Interviewer: This site on an aminoacyl carrier protein from an unclassified Streptomyces mixes exposed hydrophobic side chains with acidic ones. How does a nanobody cover the first kind without leaving the second short of polar partners?

The target is: MPYRGSVDEIMRSVAEAVRHHSARADAPASLPDADAPLKEAGLDSLALVGLLSHLEEHFAVFFPDRMLTRETFHSVRTVAEAVRELRGEG

The starting nanobody is: QVQLVESGGGLVQPGGSLRLSCAASGFTLSDYRVGWFRQDPGKEREFVAALKWSGSSAAYADSVKGRFTISRDNAKNTLYLQMNNPKPEDTAVYYCARLDPRVVDGIFQPKDYWGQGTQVTVSS

Folding the sequences together gives this model.
């Protein structure tokens, strides 16, 4: 798994969620790269809403409107940083 | 149309309890992302609690975990906030909200629906 060793468990779970909601129809190969733009993972508008729902359910967090931004949902890493903030310091 | 009406606010003593209600009309609560927020005068509105989209579990702000419980009655289309062991810092106007994450062309454009709020005052 590309996220083992120094990889954050939050980031691995986010990467799995992104892969799950990807629009790619062929068999999934590997988890998306942590810094690759999510738009390159084939996430259309419906998939982004599904991803949000998935993350909120999985991590038991709520994304406030100020976090529903292109910057937050840019990559696996930026999403994982937002989740860590919502679970850690708030 | 979409309406959210909060009730049940009032004066409560520390160590007591209070239950807030939010009657929803124009939509089915269980189909939407819903929660409770609160606002002190002169401050930004802050998250208190939300039900997961399926209603199977909830998210809470750290400041209220273990004291407040969010729940829903689908037959009454009503969202609740049970406030146990309230503290003076819980004094605020409490709002029920439906928070629609809208995505247009790959960009979130959220649309929120708010009630008018209900005042909770915790005496010291």
């Amino acid at each position: 798994m590309p996220y083992r060793g120094s990889v954050d468990e939050i980031m691995r779970s986010v990467a799995e969620a992104v892969r799950h909601h990807s629009a790619r129809a062929d068999a999934p190969a590997s988890l998306p790269d942590a810094d690759a733009p999510l738009k390159e993972a084939g996430l259309d508008s419906l998939a982004l809403v599904g991803l949000l729902s998935h993350l909120e359910e999985h991590f038991a967090v709520f994304f406030p409107d100020r976090m529903l931004t292109r910057e937050t949902f840019h990559s696996v890493r930026t999403v994982a940083e937002a989740v860590r903030e919502l679970r850690g310091e708030g | 149309q979409v309406q959210l009406v909060e009730s049940g606010g009032g004066l409560v003593q520390p160590g007591g309890s209070l239950r807030l209600s939010c009657a929803a009309s124009g939509f089915t609560l269980s189909d939407y992302r819903v929660g409770w927020f609160r606002q002190d005068p002169g401050k930004e509105r802050e998250f208190v609690a939300a039900l997961k989209w399926s209603g199977s579990s909830a998210a809470y702000a750290d400041s209220v975990k273990g004291r407040f419980t969010i729940s829903r009655d689908n037959a009454k289309n009503t969202l609740y906030l049970q406030m146990n062991n309230p503290k003076p810092e819980d004094t605020a106007v409490y709002y029920c909200a439906r928070l629609d994450p809208r995505v247009v062309d790959g960009i979130f454009q959220p649309k929120d629906y708010w009630g008018q709020g209900t005042q909770v005052t915790v005496s010291s």

Designer: We can judge that only by computation. The structures and binding outcomes here are predictions, with no measurements behind them. Numbering runs sequentially along each chain, without an antibody scheme. Every substitution is in the binder, and each round is compared with the incumbent, the best design so far.

Interviewer: What does L99R+P101V do in CDR3?

Designer: It is predicted to diminish binding, so the starting design stays. R99 keeps leucine's contact with target F62, adding a hydrogen bond to the target's F63 backbone and a salt bridge to its D65. V101 touches target L52 as proline does, while binder W53 loses target V49. These contacts don't readily explain the setback.

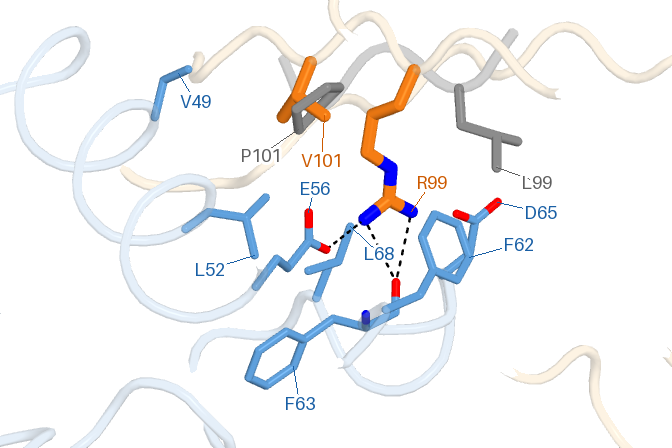
L99R+P101V near target L52, F62, F63 and D65, with old side chains gray, new ones orange and target residues blue. Throughout, dashed lines are the polar contacts of just the one model drawn; the text goes by what most predictions agree on, which may be fewer bonds.

Interviewer: And R33K, in CDR1?

Designer: That is computed to be strongly unfavorable and is dropped. R33 forms a salt bridge with target E56, lies against F62 and hydrogen-bonds to the F63 backbone. The lysine variant yields no reliable structure, so I can only infer that charge alone cannot replace arginine's broad, multiply donating guanidinium group.

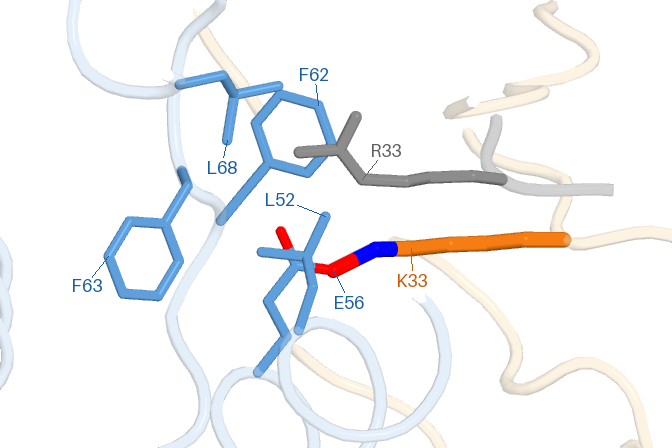
R33K near target E56, F62 and F63.

Interviewer: What about L99R+D112Y, both in CDR3?

Designer: This pair is predicted to boost binding and becomes the incumbent. R99 again meets target F62 and the F63 backbone, but its salt bridge now goes to E56. Y112 replaces a negative charge beside target D65 with packing and a hydrogen bond. Relieving that repulsion plausibly helps, though neither substitution is isolated. Binder R33 also shifts its backbone bond from target F63 to V61.

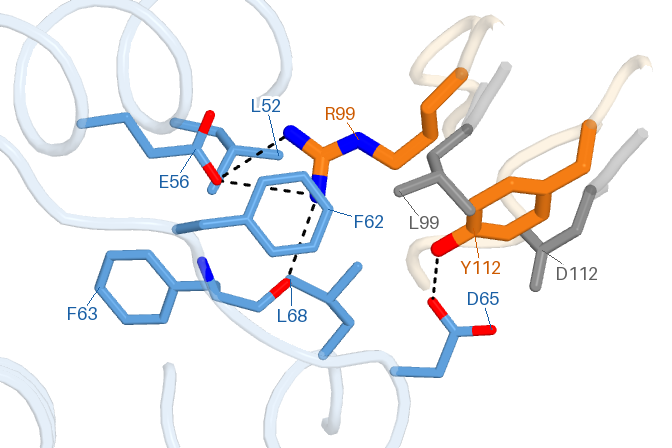
L99R+D112Y near target E56, F62, F63 and D65.

Interviewer: How does K52A+G55S fare in CDR2?

Designer: It is predicted to stabilize the complex, and both substitutions carry forward. A52 still touches target E57 but gives up lysine's hydrogen bond to that backbone. Position 55 has no lasting target contact before or after, so the contacts leave this gain unexplained.

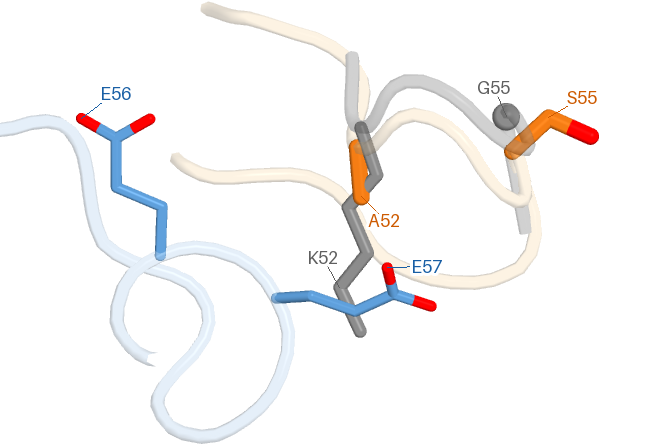
K52A+G55S near target E56 and E57.

Interviewer: What happens with P101V alone?

Designer: It is computed to be favorable and joins the incumbent. Proline here touches target V49, whereas valine rests against L52, a reasonable match for a branched hydrophobic side chain. Binder W53 gains a backbone hydrogen bond to target E57, and binder P110 gains contact with target D65. The background differs from round one, so this doesn't settle what hurts that pair.

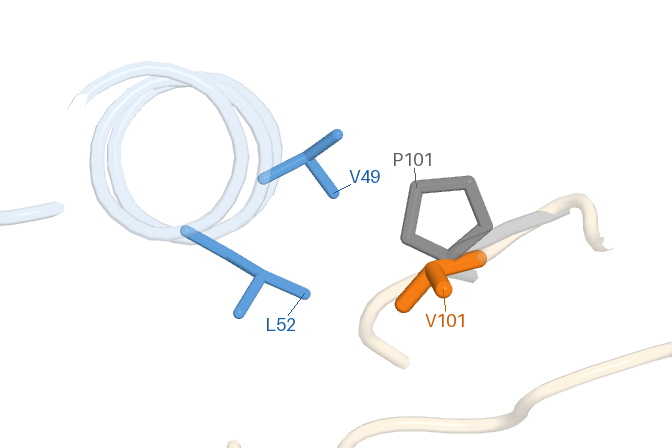
P101V near target V49 and L52.

Interviewer: And S30N+D31N in CDR1?

Designer: Predicted binding is essentially unchanged, and the incumbent stays. Neither position steadily engages the target in either form, although binder W53 loses its backbone bond to target E57.

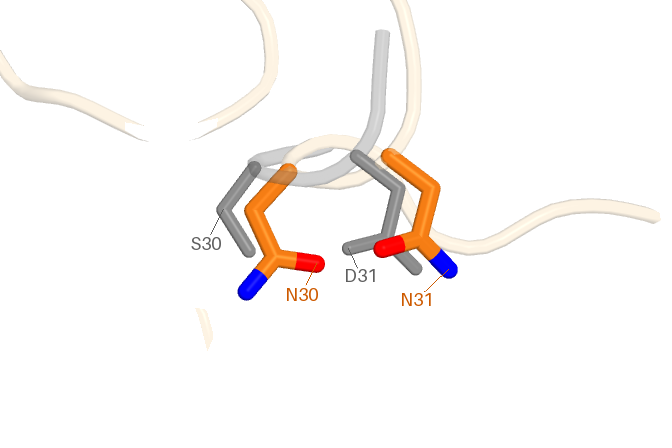
S30N+D31N, with no target residue close enough to draw.

Interviewer: What of S57I+R99I, spanning CDR2 and CDR3?

Designer: The pair is predicted to destabilize the complex and is set aside. I57 trades serine's hydrogen bond to the target's E57 backbone for packing against its E57 and A60. I99 retains target F62 but loses the E56 salt bridge and F63 backbone bond. Lost polar pairing is a likely cost, though either substitution could contribute.

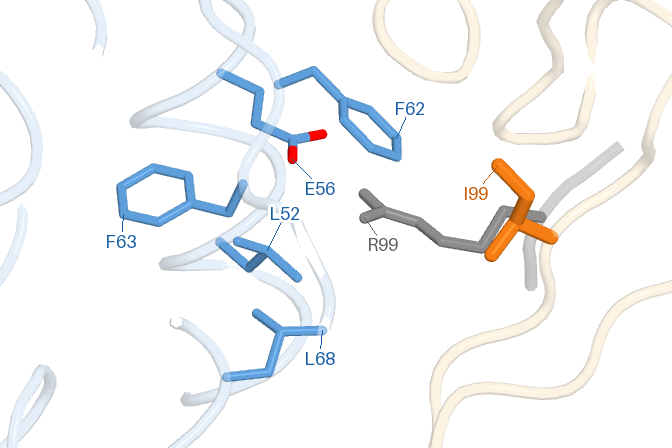
R99I near target E56, F62 and F63.

Interviewer: How about F108M in CDR3?

Designer: It is computed to be about neutral, so F108 remains. The ring sits among target L48, L52, L68 and F73, and methionine reaches all but L48. A flexible hydrophobic side chain apparently serves this patch about as well.

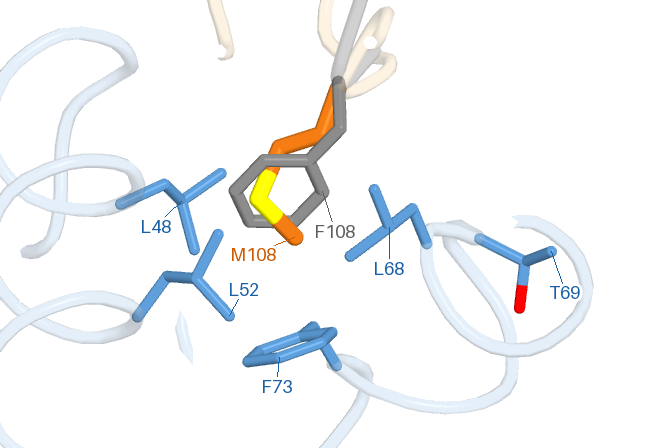
F108M near target L48, L52, L68 and F73.

Interviewer: What does R99F do?

Designer: It is predicted to diminish binding sharply, and arginine stays. Phenylalanine keeps the contact with target F62 but cannot bond to E56 or the F63 backbone. Binder W53 and S54 also lose hydrogen bonds to target E57. As a lone substitution, it suggests that packing at 99 cannot replace arginine's polar interactions.

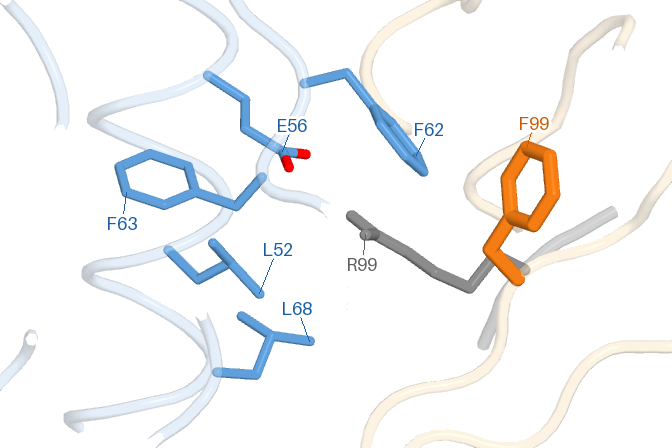
R99F near target E56, F62 and F63.

Interviewer: And D31N by itself?

Designer: The prediction hardly moves, and it isn't adopted. Neither side chain holds a target contact, so this CDR1 charge seems to matter little.

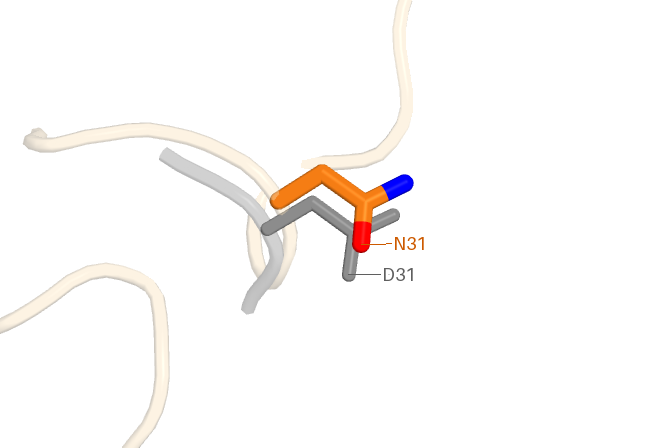
D31N, with no target residue close enough to draw.

Interviewer: What comes of A50S+Y112W, in CDR2 and CDR3?

Designer: Together they are computed to be unfavorable, so neither is kept. S50 touches target F62 as alanine does. W112 preserves tyrosine's packing and hydrogen bond with target D65 and also reaches F62. However, binder A59 loses target F62, and binder W53 loses its backbone bond to target E57. A hydroxyl beside the aromatic ring or extra bulk at 112 might be responsible.

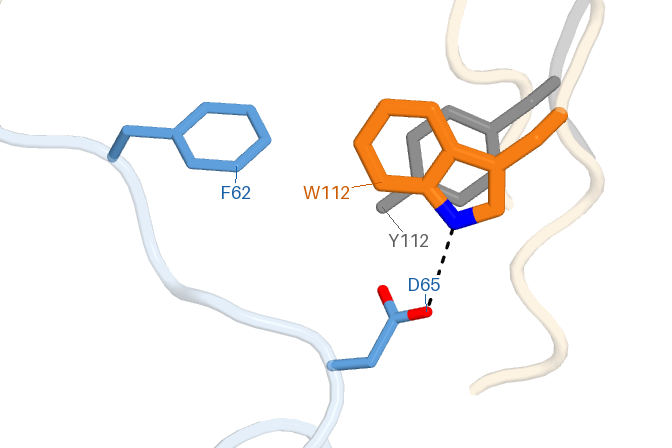
Y112W near target F62 and D65.

Interviewer: And R99H+R102E in CDR3?

Designer: That is predicted to destabilize the complex greatly and is discarded. H99 stays against target F62 and hydrogen-bonds to D65, but arginine's links to E56 and F63 vanish. R102 only grazes target V49, and E102 has no steady contact. Removing positive charges and adding a negative one probably suits this acidic site poorly.

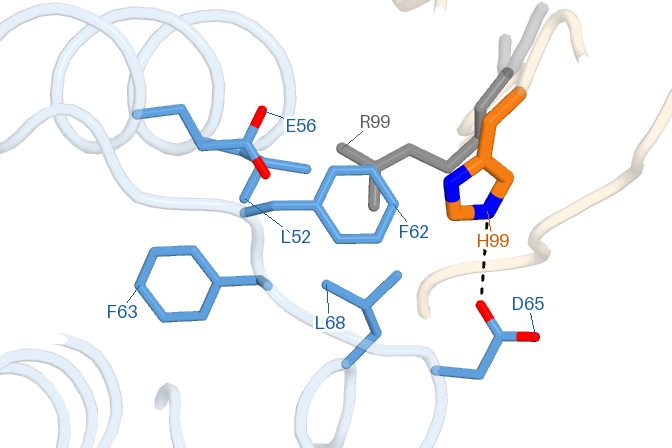
R99H near target E56, F62, F63 and D65.

Interviewer: How does R99W+F108Y compare?

Designer: It is predicted to diminish binding, leaving the incumbent in place. Y108 keeps phenylalanine's hydrophobic contacts and adds a hydrogen bond to the target's L48 backbone. W99 retains only target F62, and binder R33 loses its packing on target E56 and F62 and its V61 backbone bond. Those losses may dominate, but tyrosine's own effect is unknown.

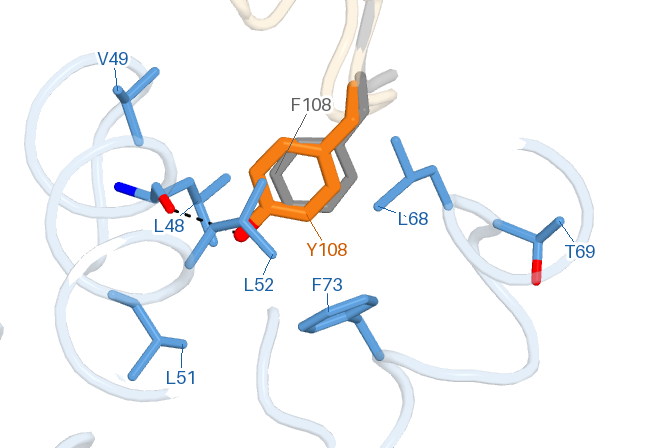
F108Y near target L48, L52, L68 and F73.

Interviewer: What about S57T+A59P in CDR2?

Designer: Computed stability is much the same, so the incumbent holds. T57 loses serine's bond to the target's E57 backbone and just brushes its A60. P59 adds target A60 to alanine's contacts with V61 and F62, while binder A52 and W53 lose contacts. The gains and losses may cancel.

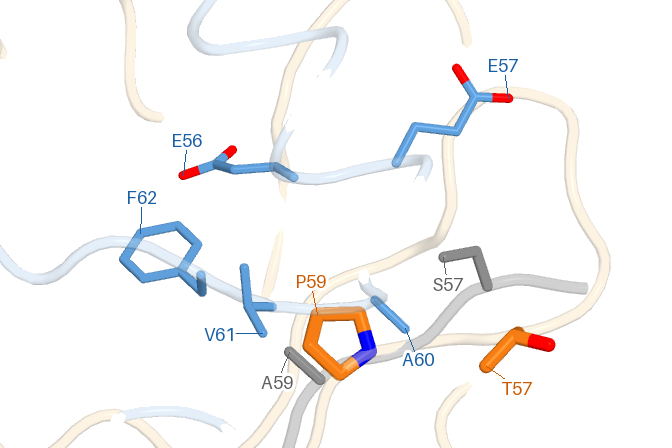
S57T+A59P near target E57, A60, V61 and F62.

Interviewer: And S57V+R99L?

Designer: This combination is computed to be unfavorable and is not retained. V57 packs against target E57 and A60 in place of serine's hydrogen bond. Restoring leucine at 99 keeps target F62 but forfeits the bonds to E56 and F63, echoing the isoleucine pair.

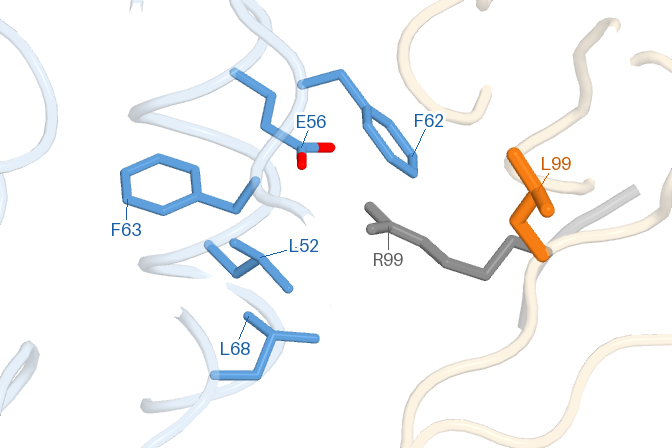
R99L near target E56, F62 and F63.

Interviewer: What does S57R do?

Designer: It is predicted to leave binding about level, so serine stays. Arginine keeps the bond to the target's E57 backbone and adds one to its H58 backbone, while binder A52 loses contact with target E57. An extra hydrogen bond need not bring a net gain.

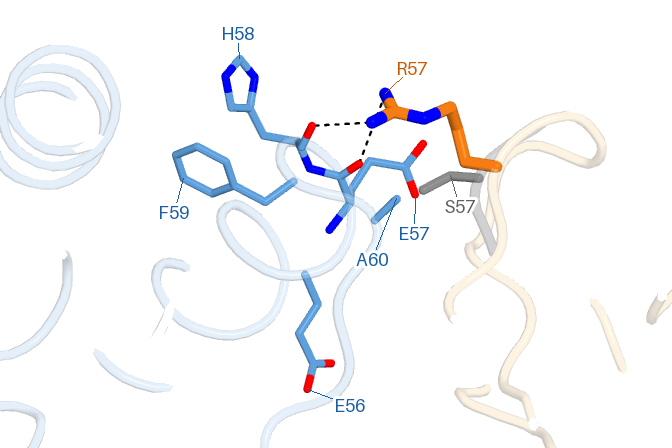
S57R near target E57, H58 and A60.

Interviewer: Which design comes out best overall?

Designer: The one carrying K52A+G55S+L99R+P101V+D112Y, which is computed to be far more favorable than the start and has a confidently predicted interface.

Its sequence is: QVQLVESGGGLVQPGGSLRLSCAASGFTLSDYRVGWFRQDPGKEREFVAALAWSSSSAAYADSVKGRFTISRDNAKNTLYLQMNNPKPEDTAVYYCARRDVRVVDGIFQPKYYWGQGTQVTVSS

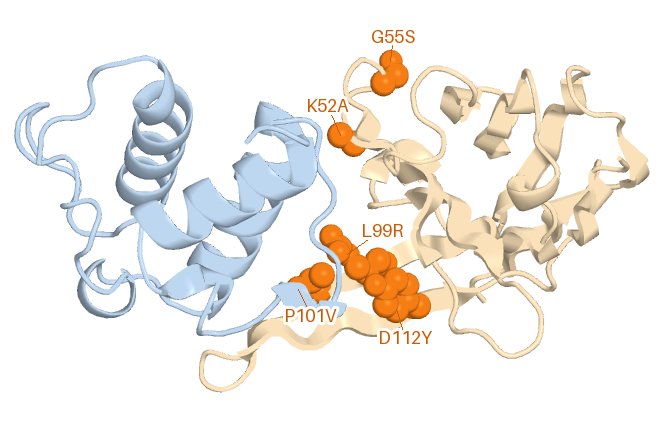
The whole final complex, with the target pale blue, the binder pale orange and side chains that differ from the start as orange spheres.

Interviewer: So what does this target want from a binder?

Designer: The predictions favor arginines at binder positions 33 and 99, each pairing with target E56, lying against F62 and bonding to nearby backbone. Binder F37, F47, A50 and A59 complete the nonpolar surroundings of target F62. In CDR3, they favor valines at 101 and 103 against the target helix bearing L48, V49 and L52, and phenylalanine or methionine at 108 for the hydrophobic patch. Neutral hydrogen bonders suit the other acids, with binder Y112 at target D65 and binder S54 at target E57.

Binder positions 30, 31 and 57 tolerate some variation. The predictions argue against lysine at 33, against exchanging R99 for a hydrophobic or aromatic residue, and probably against placing an acid beside target D65.